# Antibody mutations at an acidic surface of a DUF1048 protein

A helical glutamate on the target, a DUF1048 domain-containing protein from Actinomycetes, met both chains of the starting antibody Fv. Around it lay further acidic side chains and a hydrophobic patch. All structures and outcomes here reflect a model's prediction of the interface rather than laboratory measurement.

Target sequence: MFVTDMIEQKKHFKRYKARKEQLPKPYRKVMDAVERYFWNFASAKGDSVLRLLDDTLDLMEQAAADSTAIRDIVGDDPVEFAEELMRNYPETLWIDKERERLTKTINGIAGDHDDRGPAAR

Starting antibody: VH: QVQLQQSGAEVKKPGESLKISCEASGYDFGLNYIGWVRQMPGKGLEWMGIILPIISRARYSPPFQGQVTITADRSITTAYLEWSSLKASDTAMYYCAREPFPGRIPGADPWGQGTLVTVSS VL: DIQMTQSPDSLAVSLGERATINCESSQTVLSSSSQRNRLAWYQQKPGQPPKLLISWASTRASGVPDRFSGSGSGTSFTLTISSLQAEDVAVYYCQQGLQRPLTFGQGTRLEIK

In silico complex, binder last:
Amino acid sequence: MFVTDMIEQKKHFKRYKARKEQLPKPYRKVMDAVERYFWNFASAKGDSVLRLLDDTLDLMEQAAADSTAIRDIVGDDPVEFAEELMRNYPETLWIDKERERLTKTINGIAGDHDDRGPAAR
Amino acid sequence: QVQLQQSGAEVKKPGESLKISCEASGYDFGLNYIGWVRQMPGKGLEWMGIILPIISRARYSPPFQGQVTITADRSITTAYLEWSSLKASDTAMYYCAREPFPGRIPGADPWGQGTLVTVSS
Amino acid sequence: DIQMTQSPDSLAVSLGERATINCESSQTVLSSSSQRNRLAWYQQKPGQPPKLLISWASTRASGVPDRFSGSGSGTSFTLTISSLQAEDVAVYYCQQGLQRPLTFGQGTRLEIK
Repeated sequence: MFVTDMIEQKKHFKRYKARKEQLPKPYRKVMDAVERYFWNFASAKGDSVLRLLDDTLDLMEQAAADSTAIRDIVGDDPVEFAEELMRNYPETLWIDKERERLTKTINGIAGDHDDRGPAAR
Repeated sequence: QVQLQQSGAEVKKPGESLKISCEASGYDFGLNYIGWVRQMPGKGLEWMGIILPIISRARYSPPFQGQVTITADRSITTAYLEWSSLKASDTAMYYCAREPFPGRIPGADPWGQGTLVTVSS
Repeated sequence: DIQMTQSPDSLAVSLGERATINCESSQTVLSSSSQRNRLAWYQQKPGQPPKLLISWASTRASGVPDRFSGSGSGTSFTLTISSLQAEDVAVYYCQQGLQRPLTFGQGTRLEIK
């Protein structure tokens, strides 16, 4: 498997961190908070989270360059801001996947219980 | 001062490709969503999909997934809607509109003037 | 997807009278974190693109006359024109802004009686 993929992901994350440290402090703090939120909800695939992080960092860098006020970036609802960014990477929406997994599991159990035909049993 | 200027009306035949444009001015193009809305003759408004230009990832309403492609070019502040093979049922008025991030004021503003696409069978 | 249903499909109202347009969503459009309803109203005059009238269910957009007002919460919303003017002849749309796709109501055509 994929030692070269692991090495590239580590190099990528190091580059991301170096870029993030160049943000002006207010924007860097927002990026840190949003990144922490992403890690709690984004499951499984580190590569998908790295793309989400890169794109969010691009947004913060552009906003900082334009001197966009933080409130004008995140609006009145920081949770919705973070979740909207995550929705651009639907493969990272862990809670929806867990909801769907629960539904499928229960439907499978109910189907197994009811898979006997009424006439044959 | 904030404006969305769409490309002109199109008359096409079934099977032809088409790419229509929406040029933005007077605001930060990269940091604001652009959405596309279809209005079939005599019908209501249908939300087709959205793109955030700095992320450059489009999201689609299910009926439009795989039917159209939404792209953006930040260097000329222009979003695009593209068909690889038009159908007569694609005959409609197409609007672009600037959509807010979640957590900002809901509602699209401004709208482009519309591009009429006529696909004659 | 959140379905938006408007009523009536069309109505005719005399100049200077009150017009009322209703919009119902299949589920709440209330944002849990902001505690505000993510609902917008648009006016579309013949041959023109839609124009934003109301955001947050009740907040008039810039330049919108005072005769336009929005109200409601949860799943039921109302656009009211308190004294109809000739220039208000249009189709009116509600739109939910809570989850994508940002679905529209089917529209309500308003005419002078």

Numbering is sequential along each chain, and antibody residues are marked heavy or light. The glutamate, target Glu84, initially contacted heavy Tyr33, Arg59, Phe101 and Pro102 and light Arg100. Each step was compared with the reference, the best design up to that point.

## The CDR-H2 edge and CDR-L1

In step 1, heavy R57V + light S34N worsened predicted binding, and the starting design remained the reference. Heavy Arg57 had hydrogen-bonded to the target Asn88 backbone and packed against Tyr89, though near the like-charged Arg51. Light Ser34 had only grazed target Asp77. Valine cannot supply that side-chain hydrogen bond, but the complex was too uncertain to implicate either mutation.

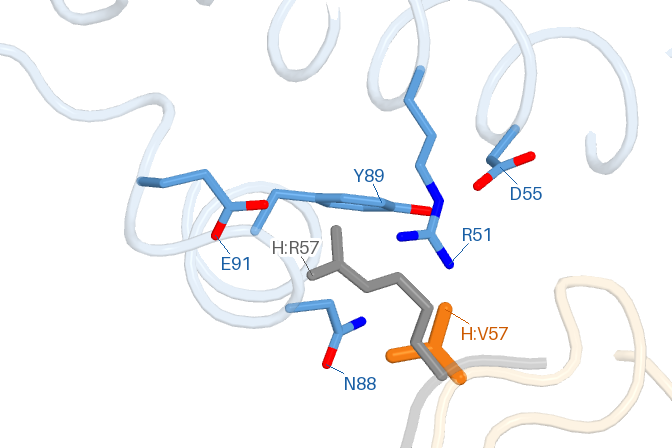
Heavy R57V near target Arg51, Asn88 and Tyr89, with the old side chain gray, the new one orange and target residues blue. The close-ups each come from a single predicted structure, whose polar contacts are dashed; a bond that most other predictions lack is treated as absent in the text.

In step 2, heavy L31F + R57H made the antibody a poorer predicted binder and was dropped. Heavy Leu31 in CDR-H1 had rested against target Leu59, Gln62 and Ala63. Phenylalanine may have been too bulky there, or histidine too short to replace heavy Arg57. No reliable pose emerged to distinguish these possibilities.

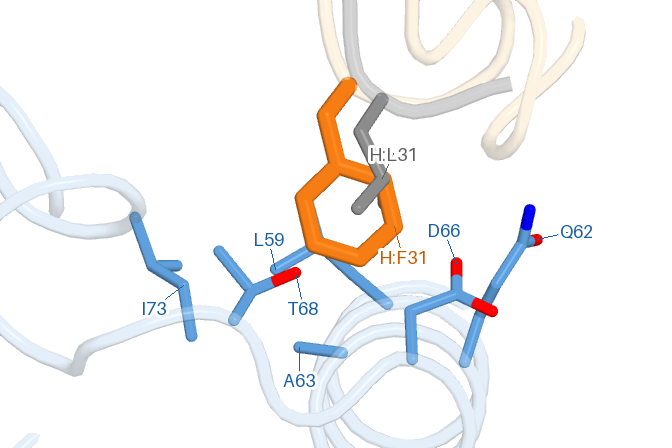
Heavy L31F beside target Leu59, Gln62 and Ala63.

With heavy I55E + light S31G, in step 3, the modelled grip weakened and the reference stood. Heavy Ile55 had packed against target Asp55, where a glutamate would probably be repelled. Glycine removed the light Ser31 hydroxyl that had bonded to target Asp77. The new contacts could not be established.

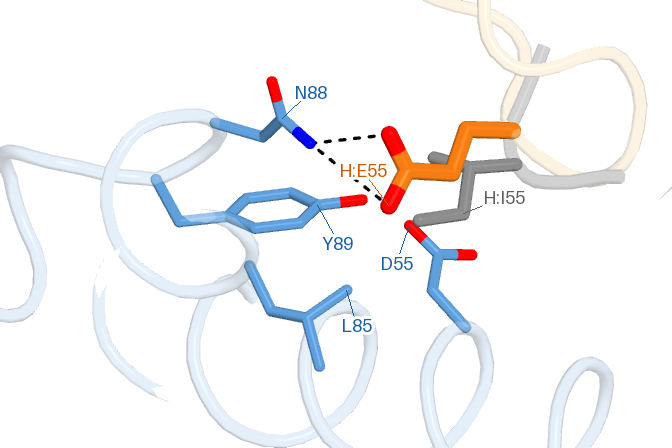
Heavy I55E near target Asp55, Leu85 and Asn88.

## CDR-H1 and CDR-H3

Step 4, heavy D28S + I105R, appeared to boost predicted binding and became the reference. Heavy Asp28 had sat close to target Asp66, pairing two negative charges, whereas serine formed a hydrogen bond with it. This relief was the likeliest explanation. Heavy position 105 in CDR-H3 made no stable contact before or after, although its added positive charge may have suited the acidic surface.

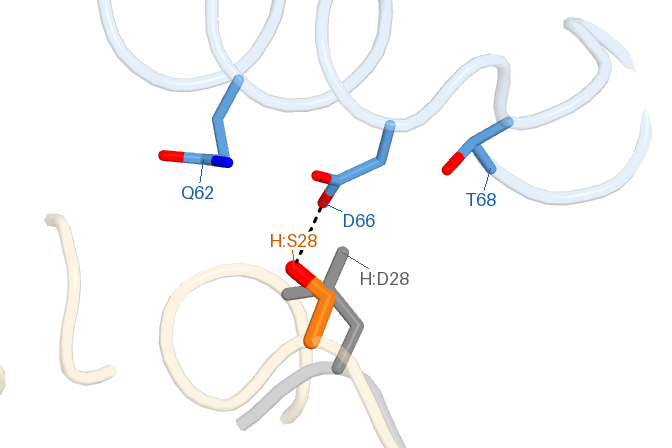
Heavy D28S near target Gln62, Asp66 and Thr68.

Heavy L31H + Y33Q, in step 5, was predicted to be strongly unfavorable and was discarded. It placed a polar ring where heavy Leu31 had packed against target Leu59 and Ala63, and removed the tyrosine that had bonded to target Glu84. Without a dependable structure, the loss could not be divided between them.

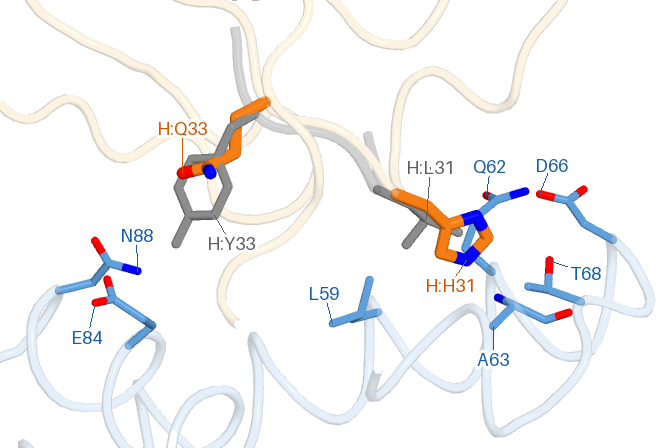
Heavy L31H + Y33Q with target Leu59, Ala63 and Glu84.

The computed verdict on step 6, heavy S28F + F101G + R104D, was much worse binding, and the reference stayed. Heavy Ser28 lost the hydroxyl that had engaged target Asp66, and heavy Phe101 lost the ring that had covered target Phe81, Glu84 and Leu85. Aspartate replaced an arginine bonded to the backbone of target Asp72 and Ile73, adding negative charge to an acidic region. The model could not place this variant reliably, and any of the three could have contributed.

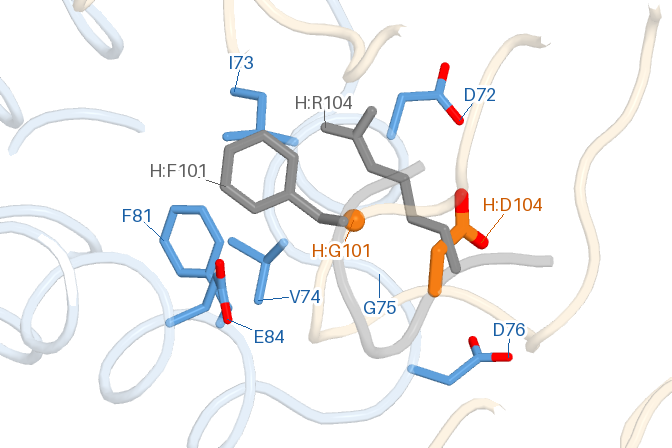
Heavy F101G + R104D near target Asp72, Ile73, Phe81 and Glu84.

## Around Glu84 and Leu59 of the target

In step 7, heavy L52K + light R100S made predicted binding far weaker and was not kept. Heavy Leu52 had lain at the fringe of target Leu59 and Leu85, a hydrophobic setting ill suited to lysine. Serine removed the salt bridge from light Arg100 in CDR-L3 to target Glu84. Both were plausible costs, but the pose remained unresolved.

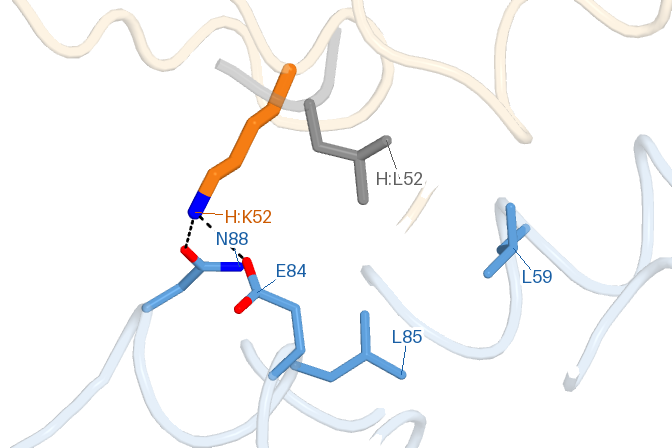
Heavy L52K near target Leu59, Glu84 and Leu85.

With heavy L31K + I55H + light S33N, in step 8, the antibody was expected to hold the target less well, leaving the reference unchanged. The mutations altered heavy-chain packing against target Leu59 and Asp55 and the light Ser33 hydrogen bond to target Asp77. No trustworthy structure resulted. All three replacements of heavy Leu31 had now fared worse, suggesting a preference for leucine, though none was tested alone.

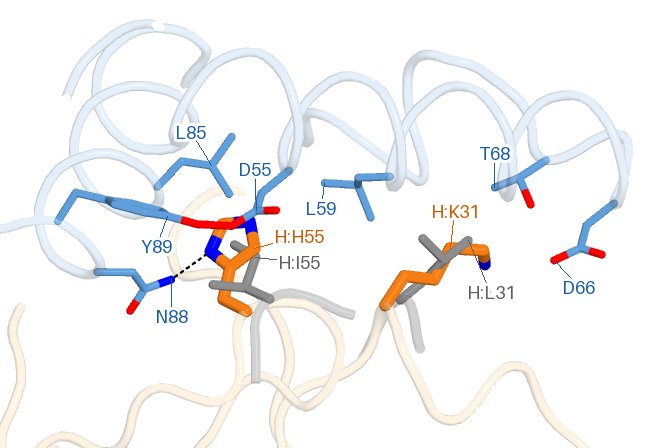
Heavy L31K + I55H near target Asp55, Leu59 and Asp66.

Step 9, heavy I54V + R104P, appeared neutral in the prediction and was not adopted. Valine kept the packing against target Asp58 and Leu59 but no longer reached Gln62. Proline gave up the arginine's hydrogen bonds to the target Asp72 and Ile73 backbone, and heavy Gly103 lost its backbone bond to target Asp76. These contacts therefore seemed dispensable in this combination.

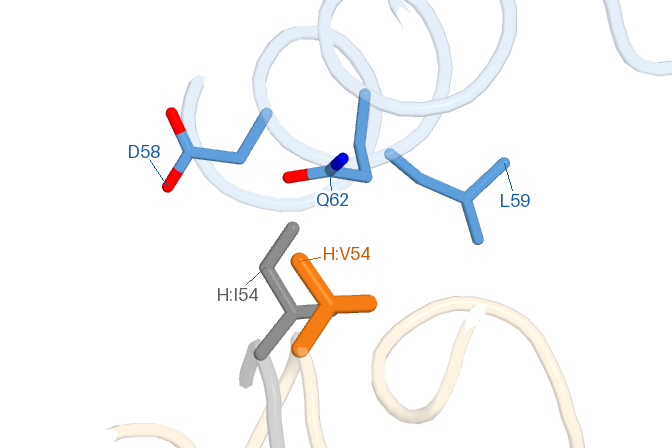
Heavy I54V against target Asp58, Leu59 and Gln62.

Heavy S28Q + R59K, in step 10, was computed to be highly unfavorable and was set aside. Heavy Ser28 had bonded to target Asp66, and heavy Arg59 had formed a salt bridge with target Glu84. Lysine keeps the charge but lacks arginine's broad hydrogen-bonding group, and glutamine is longer than serine. Geometry may thus have mattered, although the pose was too uncertain to confirm it.

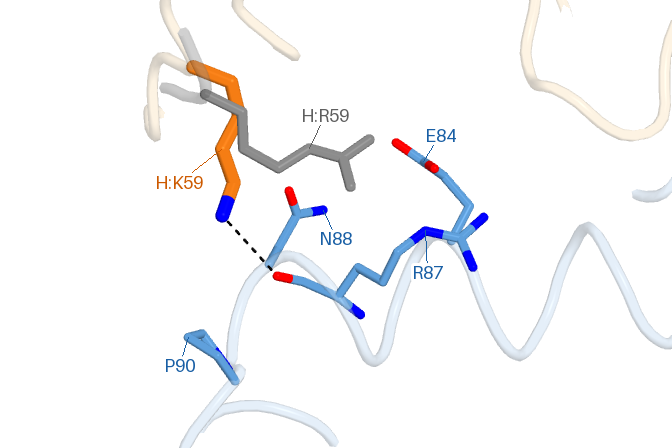
Heavy R59K near target Glu84, Arg87 and Asn88.

## CDR-L1, CDR-H2 and the acidic helix

The predicted verdict on step 11, light S31R + L98R, was improved binding, and it became the reference. Light Ser31, by then only brushing target Asp77, gave way to an arginine that formed salt bridges with target Glu80 and Glu83. Light Ser33 also gained packing against target Val79. The bridges probably outweighed the nearby positive charge of target Arg87. Light Arg98 made no lasting contact, so its share was unknown.

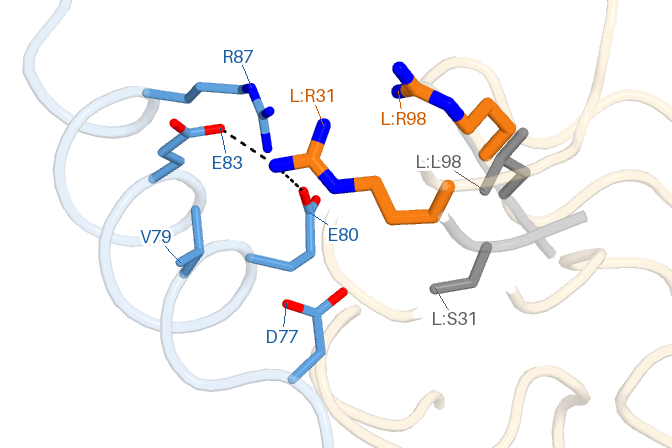
Light S31R + L98R near target Glu80, Glu83 and Arg87.

In step 12, heavy R57M + A58I + light S33T made the antibody a better predicted binder, and all three were carried forward. Heavy Met57 traded the arginine's backbone hydrogen bond and contact with target Tyr89 for packing against target Glu84 and Asn88. Heavy Arg59 gained a bond to the target Arg87 backbone. Light Thr33 preserved the serine's contacts, and heavy Ile58 had no stable ones. A long, flexible, neutral side chain may suit heavy position 57 better than valine or histidine, though the mutations were not separated.

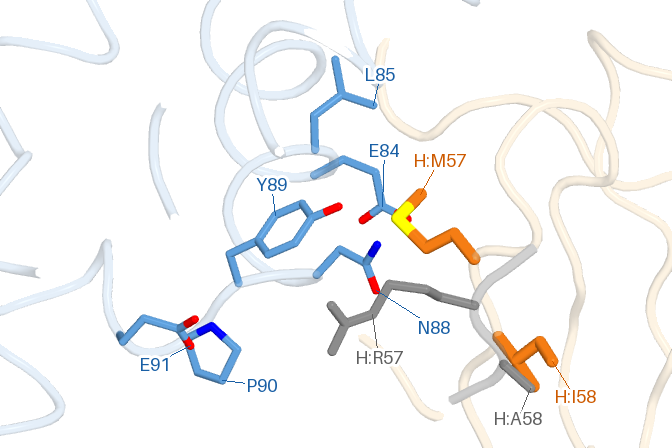
Heavy R57M + A58I near target Glu84, Asn88 and Tyr89.

With heavy M57R + P102V + light S34T, in step 13, the modelled grip loosened and the reference held. The restored arginine bridged to target Asp55 and bonded to Tyr89, but again approached target Arg51. Heavy Val102 kept the proline's packing and added a backbone bond to target Glu84. Light Thr34 still touched target Asp77, light Arg98 gained a bridge to Glu80, and light Thr33 lost Val79. The added polar contacts did not explain the decline; repulsion from target Arg51 or loss of proline's rigidity might have.

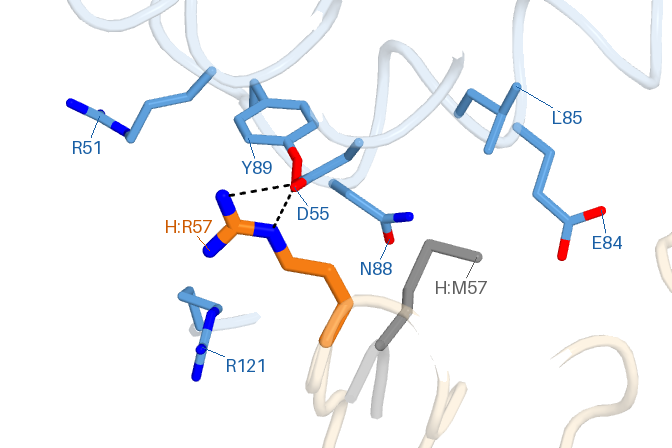
Heavy M57R near target Arg51, Asp55 and Tyr89.

## The two ends of the helical face

Step 14, heavy S28V + I54A, appeared to compromise computed binding and was rejected. Valine could only pack against target Asp66, where serine had donated a hydrogen bond. Alanine lost most of the isoleucine's contact with target Asp58, Leu59 and Gln62. New packing between heavy Leu31 and target Thr68 evidently did not compensate.

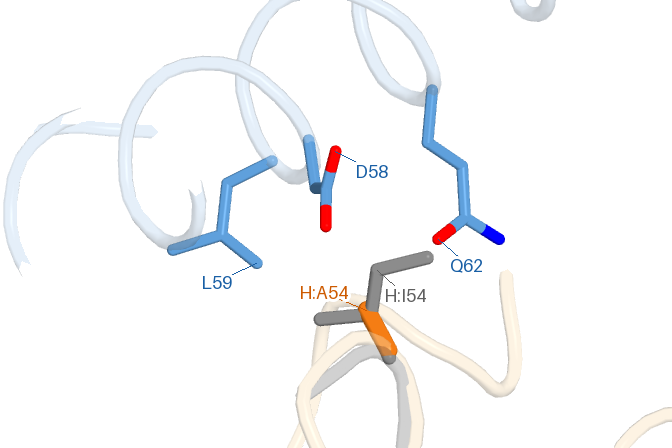
Heavy I54A beside target Asp58, Leu59 and Gln62.

Heavy Y33Q + G107T, in step 15, was predicted to be favorable and became the reference. The heavy Tyr33 hydrogen bond to target Glu84 disappeared, and neither new residue made a stable contact. Heavy Arg59 exchanged its target Arg87 backbone bond for a bridge to Glu84, heavy Gly103 bonded to target Glu80, and heavy Arg104 packed against target Ile73. Heavy Ile54 and Phe101 lost contact with target Asp58 and Leu59, respectively. The benefit was presumably indirect. Because Y33Q was tolerated here, heavy L31H became the likelier cause of the loss in step 5.

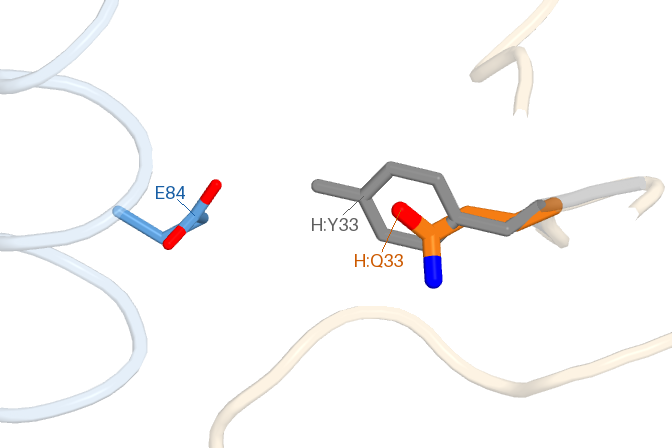
Heavy Y33Q near target Glu84.

The computed verdict on step 16, heavy G30L + light R100Y, was steady binding, so the reference was retained. Heavy Leu30 added packing against target Gln62. Light Tyr100 still packed against target Glu84 but lost the salt bridge, and light Arg31 lost its bridge to target Glu80. New packing may have offset these losses. Set beside step 7, this suggested that bulk at light position 100 could partly substitute for charge.

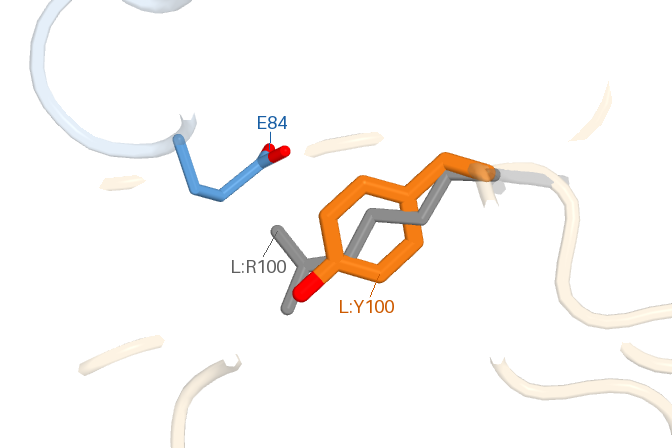
Light R100Y against target Glu84.

## What the target favored

The best design, from step 15, carried heavy D28S + Y33Q + R57M + A58I + I105R + G107T and light S31R + S33T + L98R. Its interface was confidently modelled, and its predicted binding was far better than at the start.

Final antibody: VH: QVQLQQSGAEVKKPGESLKISCEASGYSFGLNQIGWVRQMPGKGLEWMGIILPIISMIRYSPPFQGQVTITADRSITTAYLEWSSLKASDTAMYYCAREPFPGRRPTADPWGQGTLVTVSS VL: DIQMTQSPDSLAVSLGERATINCESSQTVLRSTSQRNRLAWYQQKPGQPPKLLISWASTRASGVPDRFSGSGSGTSFTLTISSLQAEDVAVYYCQQGRQRPLTFGQGTRLEIK

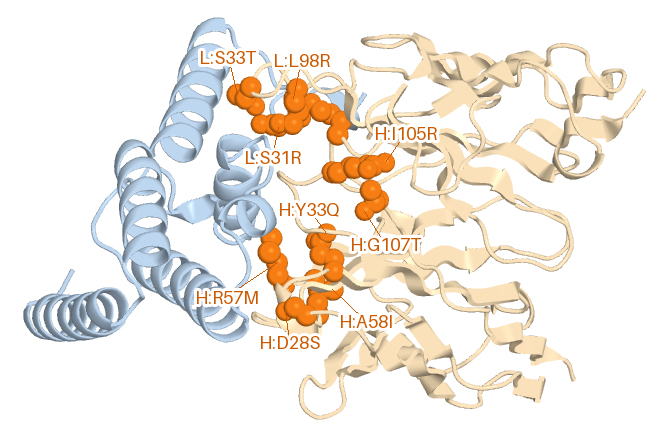
The final complex, with the target pale blue, the antibody pale orange and side chains that differ from the start as orange spheres.

Although mutations were never tested singly, the predictions favored arginines facing the target's acidic residues: heavy Arg59 and light Arg100 at Glu84, light Arg31 at Asp77, Glu80 and Glu83, light Arg36 at Asp76 and light Arg38 at Glu80. Small hydroxyl side chains suited heavy position 28, opposite target Asp66, and light positions 33 and 34, opposite target Asp77.

The favored packing came from heavy Leu31 on target Leu59 and Ala63, heavy Phe101 on target Phe81 and Leu85, and heavy Met57 on target Glu84 and Asn88. Heavy Pro102 and branched side chains at heavy positions 54 and 55 completed it. Heavy Tyr33, heavy Arg104 and light Arg100 appeared replaceable in some combinations.

The predictions disfavored designs that placed carboxylates near target Asp55, Asp66 or Asp72, put polar or charged groups against the hydrophobic patch, or cut packing side chains down to alanine or glycine. Even on this acidic surface, positive charge seemed useful only in the right place, with neutral methionine preferred to arginine at heavy position 57, within reach of target Arg51.